# A nanobody against an Actinomycetes DUF4440 protein

The binder covers a mixed surface of helices, strands and loops on its target, a DUF4440 domain-containing protein from Actinomycetes. This surface includes a hydrophobic patch, a polar loop, and both acidic and basic side chains.

Target sequence: MSEAENEIVEQHRLIEALLRGEATEESLAAFAGVLTPRFEIWMPDGEVGRRADVVDGIARSAGSDPGLRITIDAVRVVAADIATVVATYDEHHARPDGATSRRSTAVFVRDPDARHGLLWEHLHETWRPDPA

Starting nanobody: EVQLVESGGGLVQPGGSLRLSCAASGFFKYFFNMGWFRQAPGQEREFVALIRRETGKTDYSDSARGRFTISRDNAKNTVYLQMNSLKPEDTGVYFCAAVKRGSTDYEAGVAYWGQGTQVTVSS

Computed backbone of the complex, before any changes:
């Protein structure tokens, strides 16, 4: 697996655990620790979350989704150089009362001290419609 | 910060209508379903309506079904409760709530409550 795939999968494992109510304080610190100070997420609904808002929102949402399962697939590195990696992927959420999918572009900055050598600089998510 | 702010309550005659609004602020809202509950004086709080964040599917109490409609405007981060054909027994304080996903007992799944807005239906 590529460094980008490893980081994408691990970050979503941490989010899944937090939202399921199965995470520790160390889990939240690990989630937050790979976001750059400038990190932004553009949500499928069009809203922008800055780093502080995202970390706060995840922390306040512990246990909000106890039946959640997240699956990552279709990870593809679309550009990379010495400083930057850009990857795309699909993110599937399943729970007893329904399923949704997102298609995302992630921009990473390389940092050799980060757990997979990458920090999240930007994430842009769009809704992927369900199969008919 | 978690904020759920209700508005739109008031005094209305039997048979009348009101629309309640709940403005939700904070990134937490993307992780919860949204609902309305109510409490009459001396009674326990009861479920009224729920709307699911990602699918938009709704659920209603027996007393609300057919008369009340929950809806959502994502662009304004607002959840509405349209209440038609109001009866004196609908009198109470109406609360907006953030409800854990997958709950079958909605009140037990509430993580955050709004402050409440008074609805009074008087003859």
């Amino acid at each position: 697996m590529s460094e980008a795939e490893n980081e994408i999968v691990e970050q979503h494992r941490l989010i899944e655990a937090l939202l399921r109510g199965e995470a520790t304080e160390e889990s939240l610190a690990a989630f937050a620790g790979v976001l750059t100070p400038r990190f932004e997420i553009w949500m499928p609904d069009g809203e922008v979350g800055r780093r502080a808002d995202v970390v706060d929102g995840i922390a306040r949402s512990a246990g909000s989704d106890p039946g959640l399962r997240i699956t990552i697939d279709a990870v593809r590195v679309v550009a990379a150089d010495i400083a930057t990696v850009v990857a795309t992927y699909d993110e599937h959420h399943a729970r007893p009362d329904g399923a949704t999918s997102r298609r995302s572009t992630a921009v990473f900055v390389r940092d050799p001290d980060a757990r997979h050598g990458l920090l999240w600089e930007h994430l842009h998510e769009t809704w992927r419609p369900d199969p008919a | 910060e978690v904020q759920l702010v209700e508005s739109g309550g008031g005094l209305v005659q039997p048979g009348g209508s009101l629309r309640l609004s709940c403005a939700a602020s904070g990134f937490f809202k993307y992780f919860f379903n949204m609902g309305w509950f109510r409490q009459a004086p001396g009674q326990e709080r009861e479920f009224v309506a729920l709307i699911r964040r990602e699918t938009g599917k709704t659920d209603y109490s027996d007393s609300a079904r057919g008369r009340f409609t929950i809806s959502r405007d994502n662009a304004k981060n607002t959840v509405y409760l349209q209440m038609n054909s109001l009866k004196p027994e609908d009198t109470g304080v109406y609360f907006c709530a953030a409800v854990k996903r997958g709950s079958t007992d909605y009140e037990a799944g509430v993580a955050y409550w709004g402050q409440g807005t008074q609805v009074t239906v008087s003859s």

All structures and binding effects here are computed, so they are plausible guesses rather than measurements. Residues are numbered sequentially along each chain, without an antibody numbering scheme. Each mutant is made from, and compared with, the best design so far, called the incumbent.

## CDR1 on the strands, CDR3 on the polar loop

Problem: Binder Y30, in CDR1, rests against target M43 and E47 and hydrogen-bonds to E47. If Y30->V went in, would the complex be more or less stable?

Solution: More stable, in the prediction, and this mutant becomes the incumbent. Valine touches both residues without the hydrogen bond. Binder F27 gains contact with target V48, while binder F31 reaches target G57 but loses a backbone hydrogen bond to S64. A smaller side chain may let its neighbours settle closer.

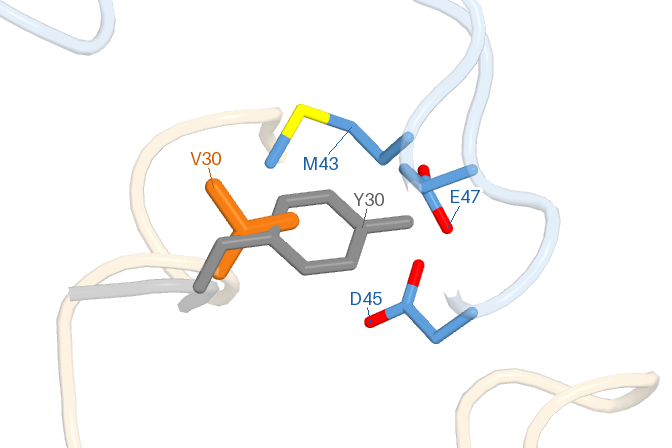
Y30->V beside target M43, D45 and E47, with the old side chain gray, the new one orange and target residues blue. The close-ups each come from a single predicted structure, whose polar contacts are dashed; some don't hold up in repeat predictions, and the text doesn't count them.

Problem: Binder R101, in CDR3, shares a backbone hydrogen bond with target S64, forms a salt bridge with D65 and lies against R95. How would R101->Q change engagement with the target?

Solution: It is predicted to strengthen engagement and is carried forward. Glutamine keeps the backbone bond and hydrogen-bonds to both target D65 and R95. Binder E54 also gains a hydrogen bond to target H93. Relieving repulsion between the two arginines probably outweighs the lost salt bridge.

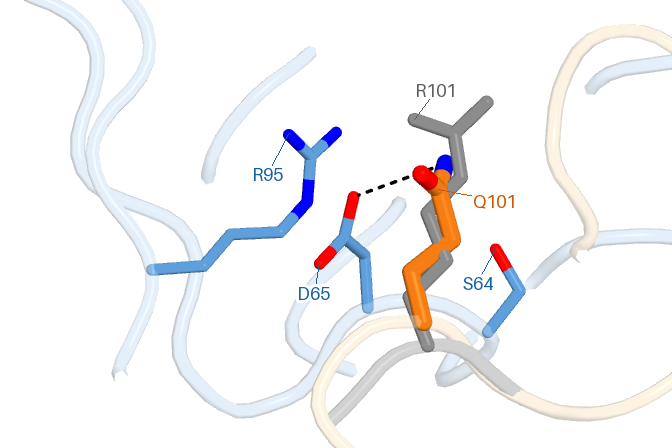
R101->Q with target S64, D65 and R95.

## The charged contacts of CDR2 and the flanks of CDR1

Problem: Binder F32, in CDR1, leans on target S61 and S64. Binder E54, in CDR2, forms salt bridges with target R95 and R102, hydrogen-bonds to H93 and T100, and touches W127. Will the target be bound less tightly after F32->S and E54->M together?

Solution: Yes, far less tightly by prediction, so the incumbent stays. The mutant cannot be placed reliably, leaving its contacts unknown. Removing both a ring and a charge plausibly costs two footholds, though this pair alone cannot apportion the damage.

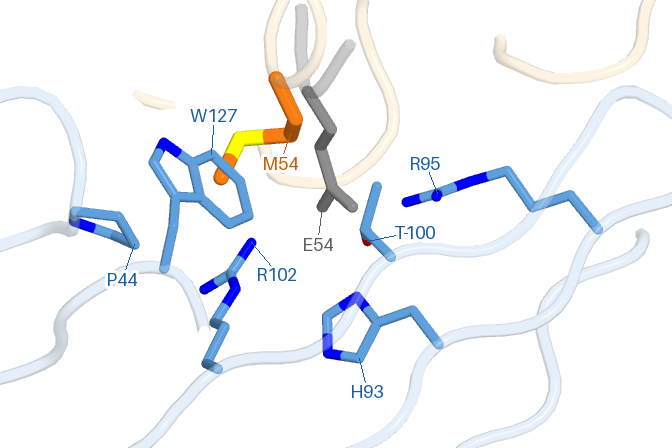
E54->M, with the mutant laid onto the earlier design's pose, among target H93, R95, T100, R102 and W127.

Problem: Binder R52, in CDR2, forms a salt bridge with target D97. Could R52->D give the binder a tighter hold?

Solution: No, the modelled hold is far looser, and the substitution is dropped. Aspartate finds no lasting partner, and hydrogen bonds from binder E54 and Q101 to target H93 and D65 disappear. A negative charge facing target D97 probably turns attraction into repulsion.

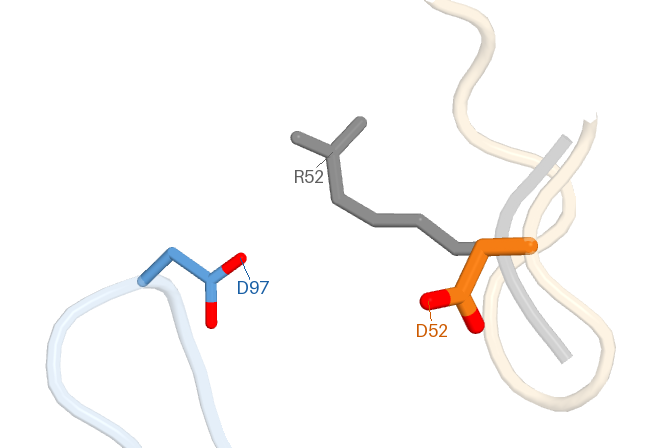
R52->D with target D97.

Problem: The ring of binder F32 lies against target S61 and S64. Is binding better after F32->S alone, or not?

Solution: It is predicted to be worse, and the incumbent stands. Serine makes no consistent contact, and binder F31 loses target L19, despite a few gains elsewhere. Serine seems too small to cover this surface. The drop is milder than with E54->M alongside, suggesting that the methionine carries its own cost.

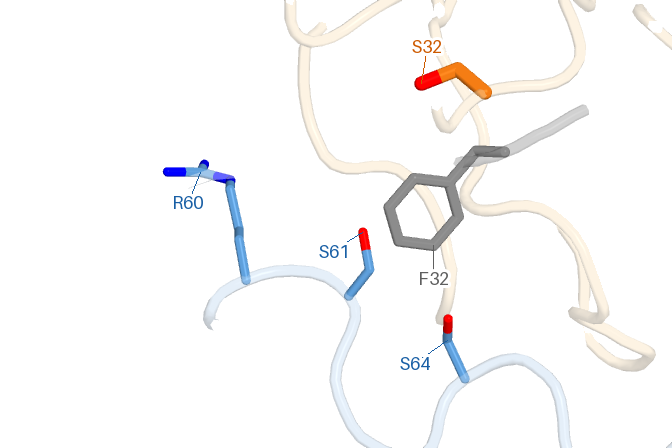
F32->S with target R60, S61 and S64.

Problem: Binder K29, in CDR1, forms a salt bridge with target E47. Does the K29->Y mutant outperform the incumbent at binding?

Solution: No, they are predicted to perform alike, and lysine stays. Tyrosine only grazes target E47, but binder R53 takes up a salt bridge with that residue, which may compensate.

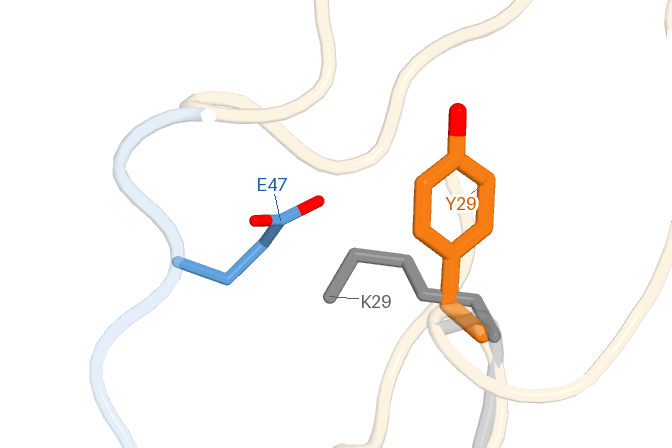
K29->Y with target E47.

Problem: Binder E54 pairs with target R95 and R102 and also contacts H93, T100 and W127. With E54->Q in place, would the complex be more or less stable?

Solution: Less stable, as computed, so glutamate is retained. Glutamine keeps the hydrogen bond to target T100 and the contact with W127, but loses both salt bridges and the bond to H93. Since the two side chains are similar in size, charge is the likely difference.

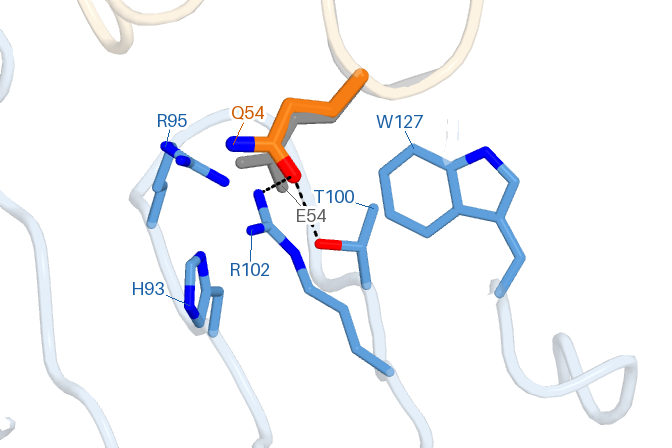
E54->Q among target H93, R95, T100, R102 and W127.

## The target's loops and hydrophobic patch

Problem: Binder K100, in CDR3, sits against target S64. How would K100->P change the binder's engagement?

Solution: It weakens predicted engagement and is set aside. Proline still touches target S64, but neighbouring binder Q101 loses its backbone bond to that residue and its contacts with target D65. Proline's restricted backbone probably bends CDR3 out of register.

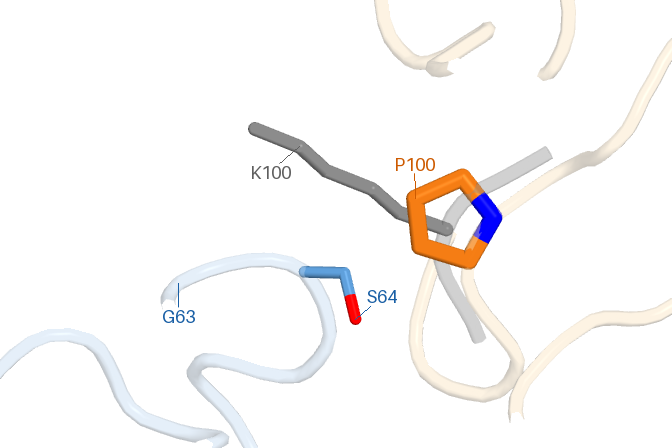
K100->P with target G63 and S64.

Problem: Binder F27, in CDR1, nestles among target I41, M43, E47, V48, G49, D53 and V54. Will the target be bound less tightly after F27->N?

Solution: Yes, less tightly in the model, and the incumbent remains. Asparagine has no stable contact, and binder V30 loses target M43 and E47. A small polar amide is presumably a poor match for this largely hydrophobic patch.

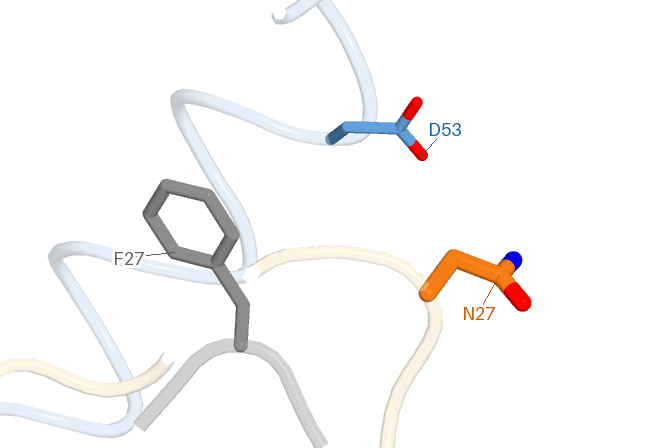
F27->N near target D53, with the old binder laid onto the new pose.

Problem: Binder F32 touches target S61 and S64, while binder R52 pairs with target D97. Could F32->Y and R52->Q together give a tighter hold?

Solution: Yes, a tighter hold is predicted, and both substitutions enter the incumbent. Tyrosine preserves the ring's contacts and adds a hydrogen bond to the backbone of target R60. Glutamine replaces the salt bridge to target D97 with a hydrogen bond. Either change could supply the gain, as neither is tested alone.

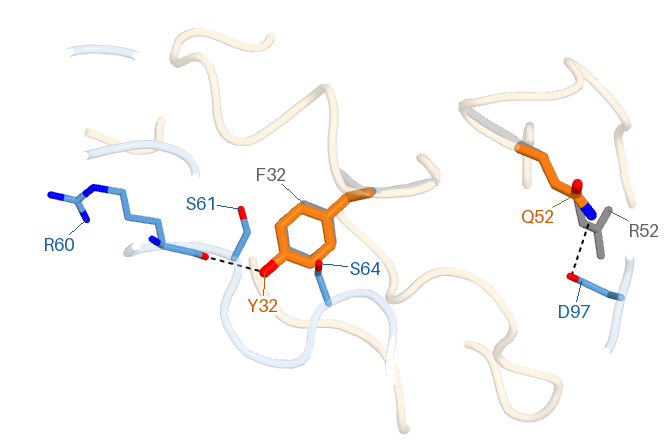
F32->Y and R52->Q with target R60, S61, S64 and D97.

Problem: Binder G102, in CDR3, just brushes target R95 and D97. Is binding better after G102->Y, or not?

Solution: Computed binding is worse, so glycine stays. Tyrosine lies against target P96 and D97, but binder Q101 loses its hydrogen bond to target D65. The loop may need glycine's small size or flexibility more than it needs extra contact.

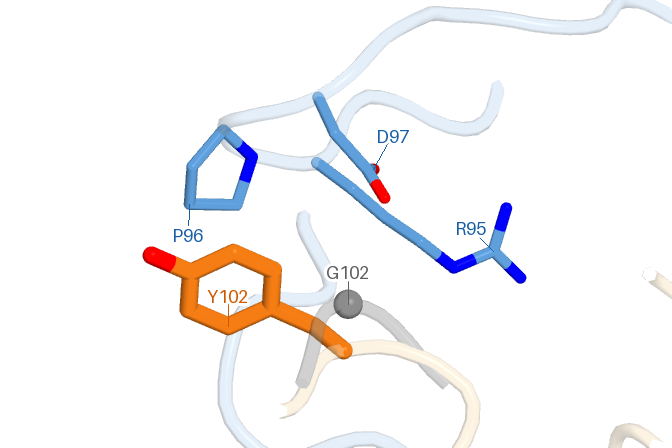
G102->Y with target R95, P96 and D97.

## The aromatic side chains of CDR1

Problem: Binder F27 now spans target I41, M43, E47, V48, G49, D53, V54 and G57. Does the F27->L mutant outperform the incumbent?

Solution: No, it is predicted to underperform and is not kept. Leucine reaches only target M43, D53 and V54, and binder V2 loses target R60. Hydrophobic character alone apparently cannot replace a broad, flat ring.

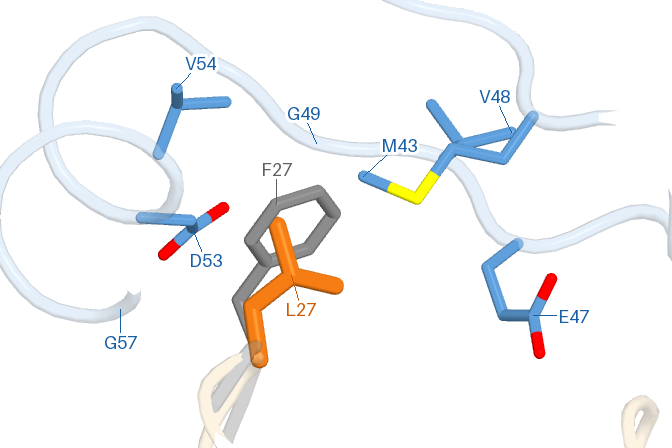
F27->L among target M43, E47, V48, G49, D53, V54 and G57.

Problem: Binder Y32 covers target S61 and S64 and hydrogen-bonds to the backbone of R60. If Y32->L went in, would the complex be more or less stable?

Solution: Far less stable, by prediction, and tyrosine stays. Leucine makes no sustained contact. Binder F28 moves against target G57 and R60, while binder V2, F27 and F31 lose target R60, G57 and L19, respectively. The ring probably helps seat all of CDR1.

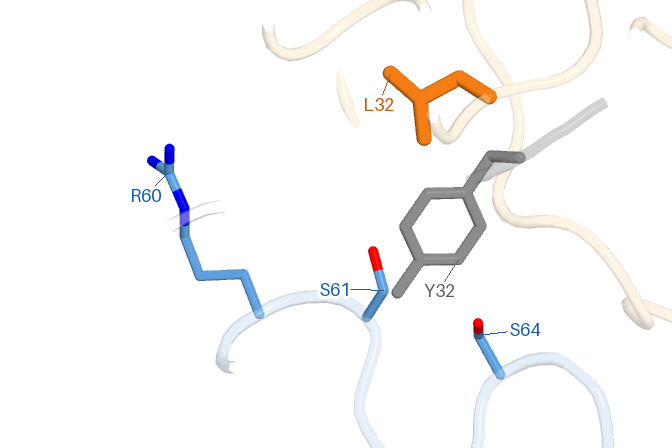
Y32->L with target R60, S61 and S64.

Problem: Binder F27 occupies the hydrophobic patch, and binder Q101 hydrogen-bonds to target S64, D65 and R95. How would F27->Y and Q101->P together change engagement?

Solution: They greatly weaken modelled engagement, and neither is kept. Tyrosine retains most of the patch but misses target V48 and G57. Proline merely touches target D65, and binder F31 loses a backbone bond to target S64. Proline cannot donate hydrogen bonds, making it a reasonable suspect, but neither substitution is isolated.

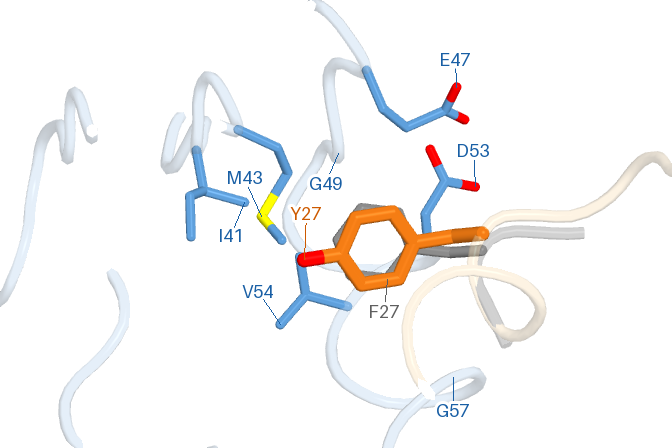
F27->Y among target I41, M43, E47, G49, D53, V54 and G57.

Problem: The ring of binder F27 stretches from target I41 and M43 on a strand to V54 and G57 on a helix. Will the target be bound less tightly after F27->V?

Solution: Yes, looser binding is expected, and the incumbent stands. Valine touches only target M43 and D53. Binder V30 and F31 lose target E47 and I58, and binder Y32 loses its bond to target R60. Valine seems too short to anchor the loop.

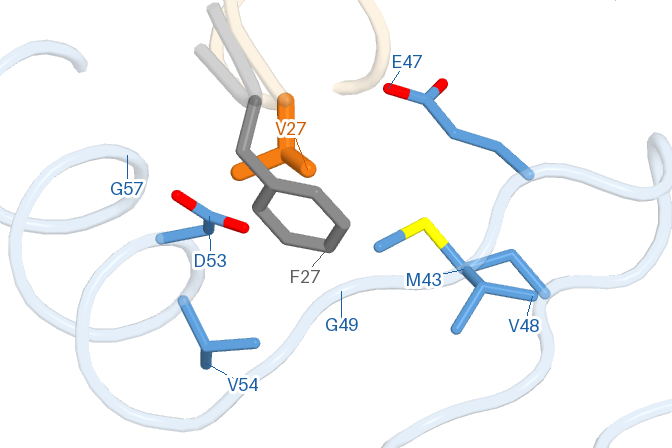
F27->V among target M43, E47, V48, G49, D53, V54 and G57.

## The whole interface

The best design carries Y30->V, F32->Y, R52->Q and R101->Q. It is predicted to bind far better than the start, with a confidently modelled interface.

Final nanobody: EVQLVESGGGLVQPGGSLRLSCAASGFFKVFYNMGWFRQAPGQEREFVALIQRETGKTDYSDSARGRFTISRDNAKNTVYLQMNSLKPEDTGVYFCAAVKQGSTDYEAGVAYWGQGTQVTVSS

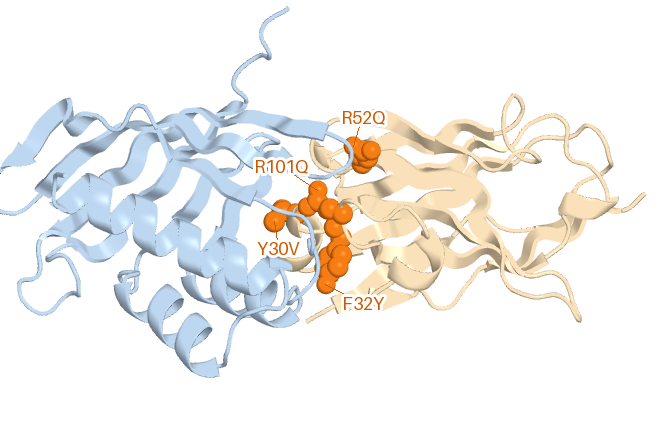
The final complex, with the target pale blue, the binder pale orange and side chains that differ from the start as orange spheres.

In CDR1, the predictions favor phenylalanine at binder position 27 on the hydrophobic patch, compact valine over tyrosine at 30, and an aromatic ring at 32 against target S61 and S64. Binder F31 also contacts the target's helices, though it is never varied, and position 29 tolerates tyrosine in place of lysine.

On the polar side, they favor a negative charge at binder position 54, facing target R95 and R102, and neutral glutamine at binder position 101, between target D65 and R95. Binder Q52, which hydrogen-bonds to target D97, is favored in combination with binder Y32.

They argue against giving the binder smaller, nonaromatic residues at 27 or 32, aspartate at 52, a neutral residue at 54, proline at 100 or a bulky ring at 102. Proline at 101 is also suspect, although the evidence comes only from a double mutant.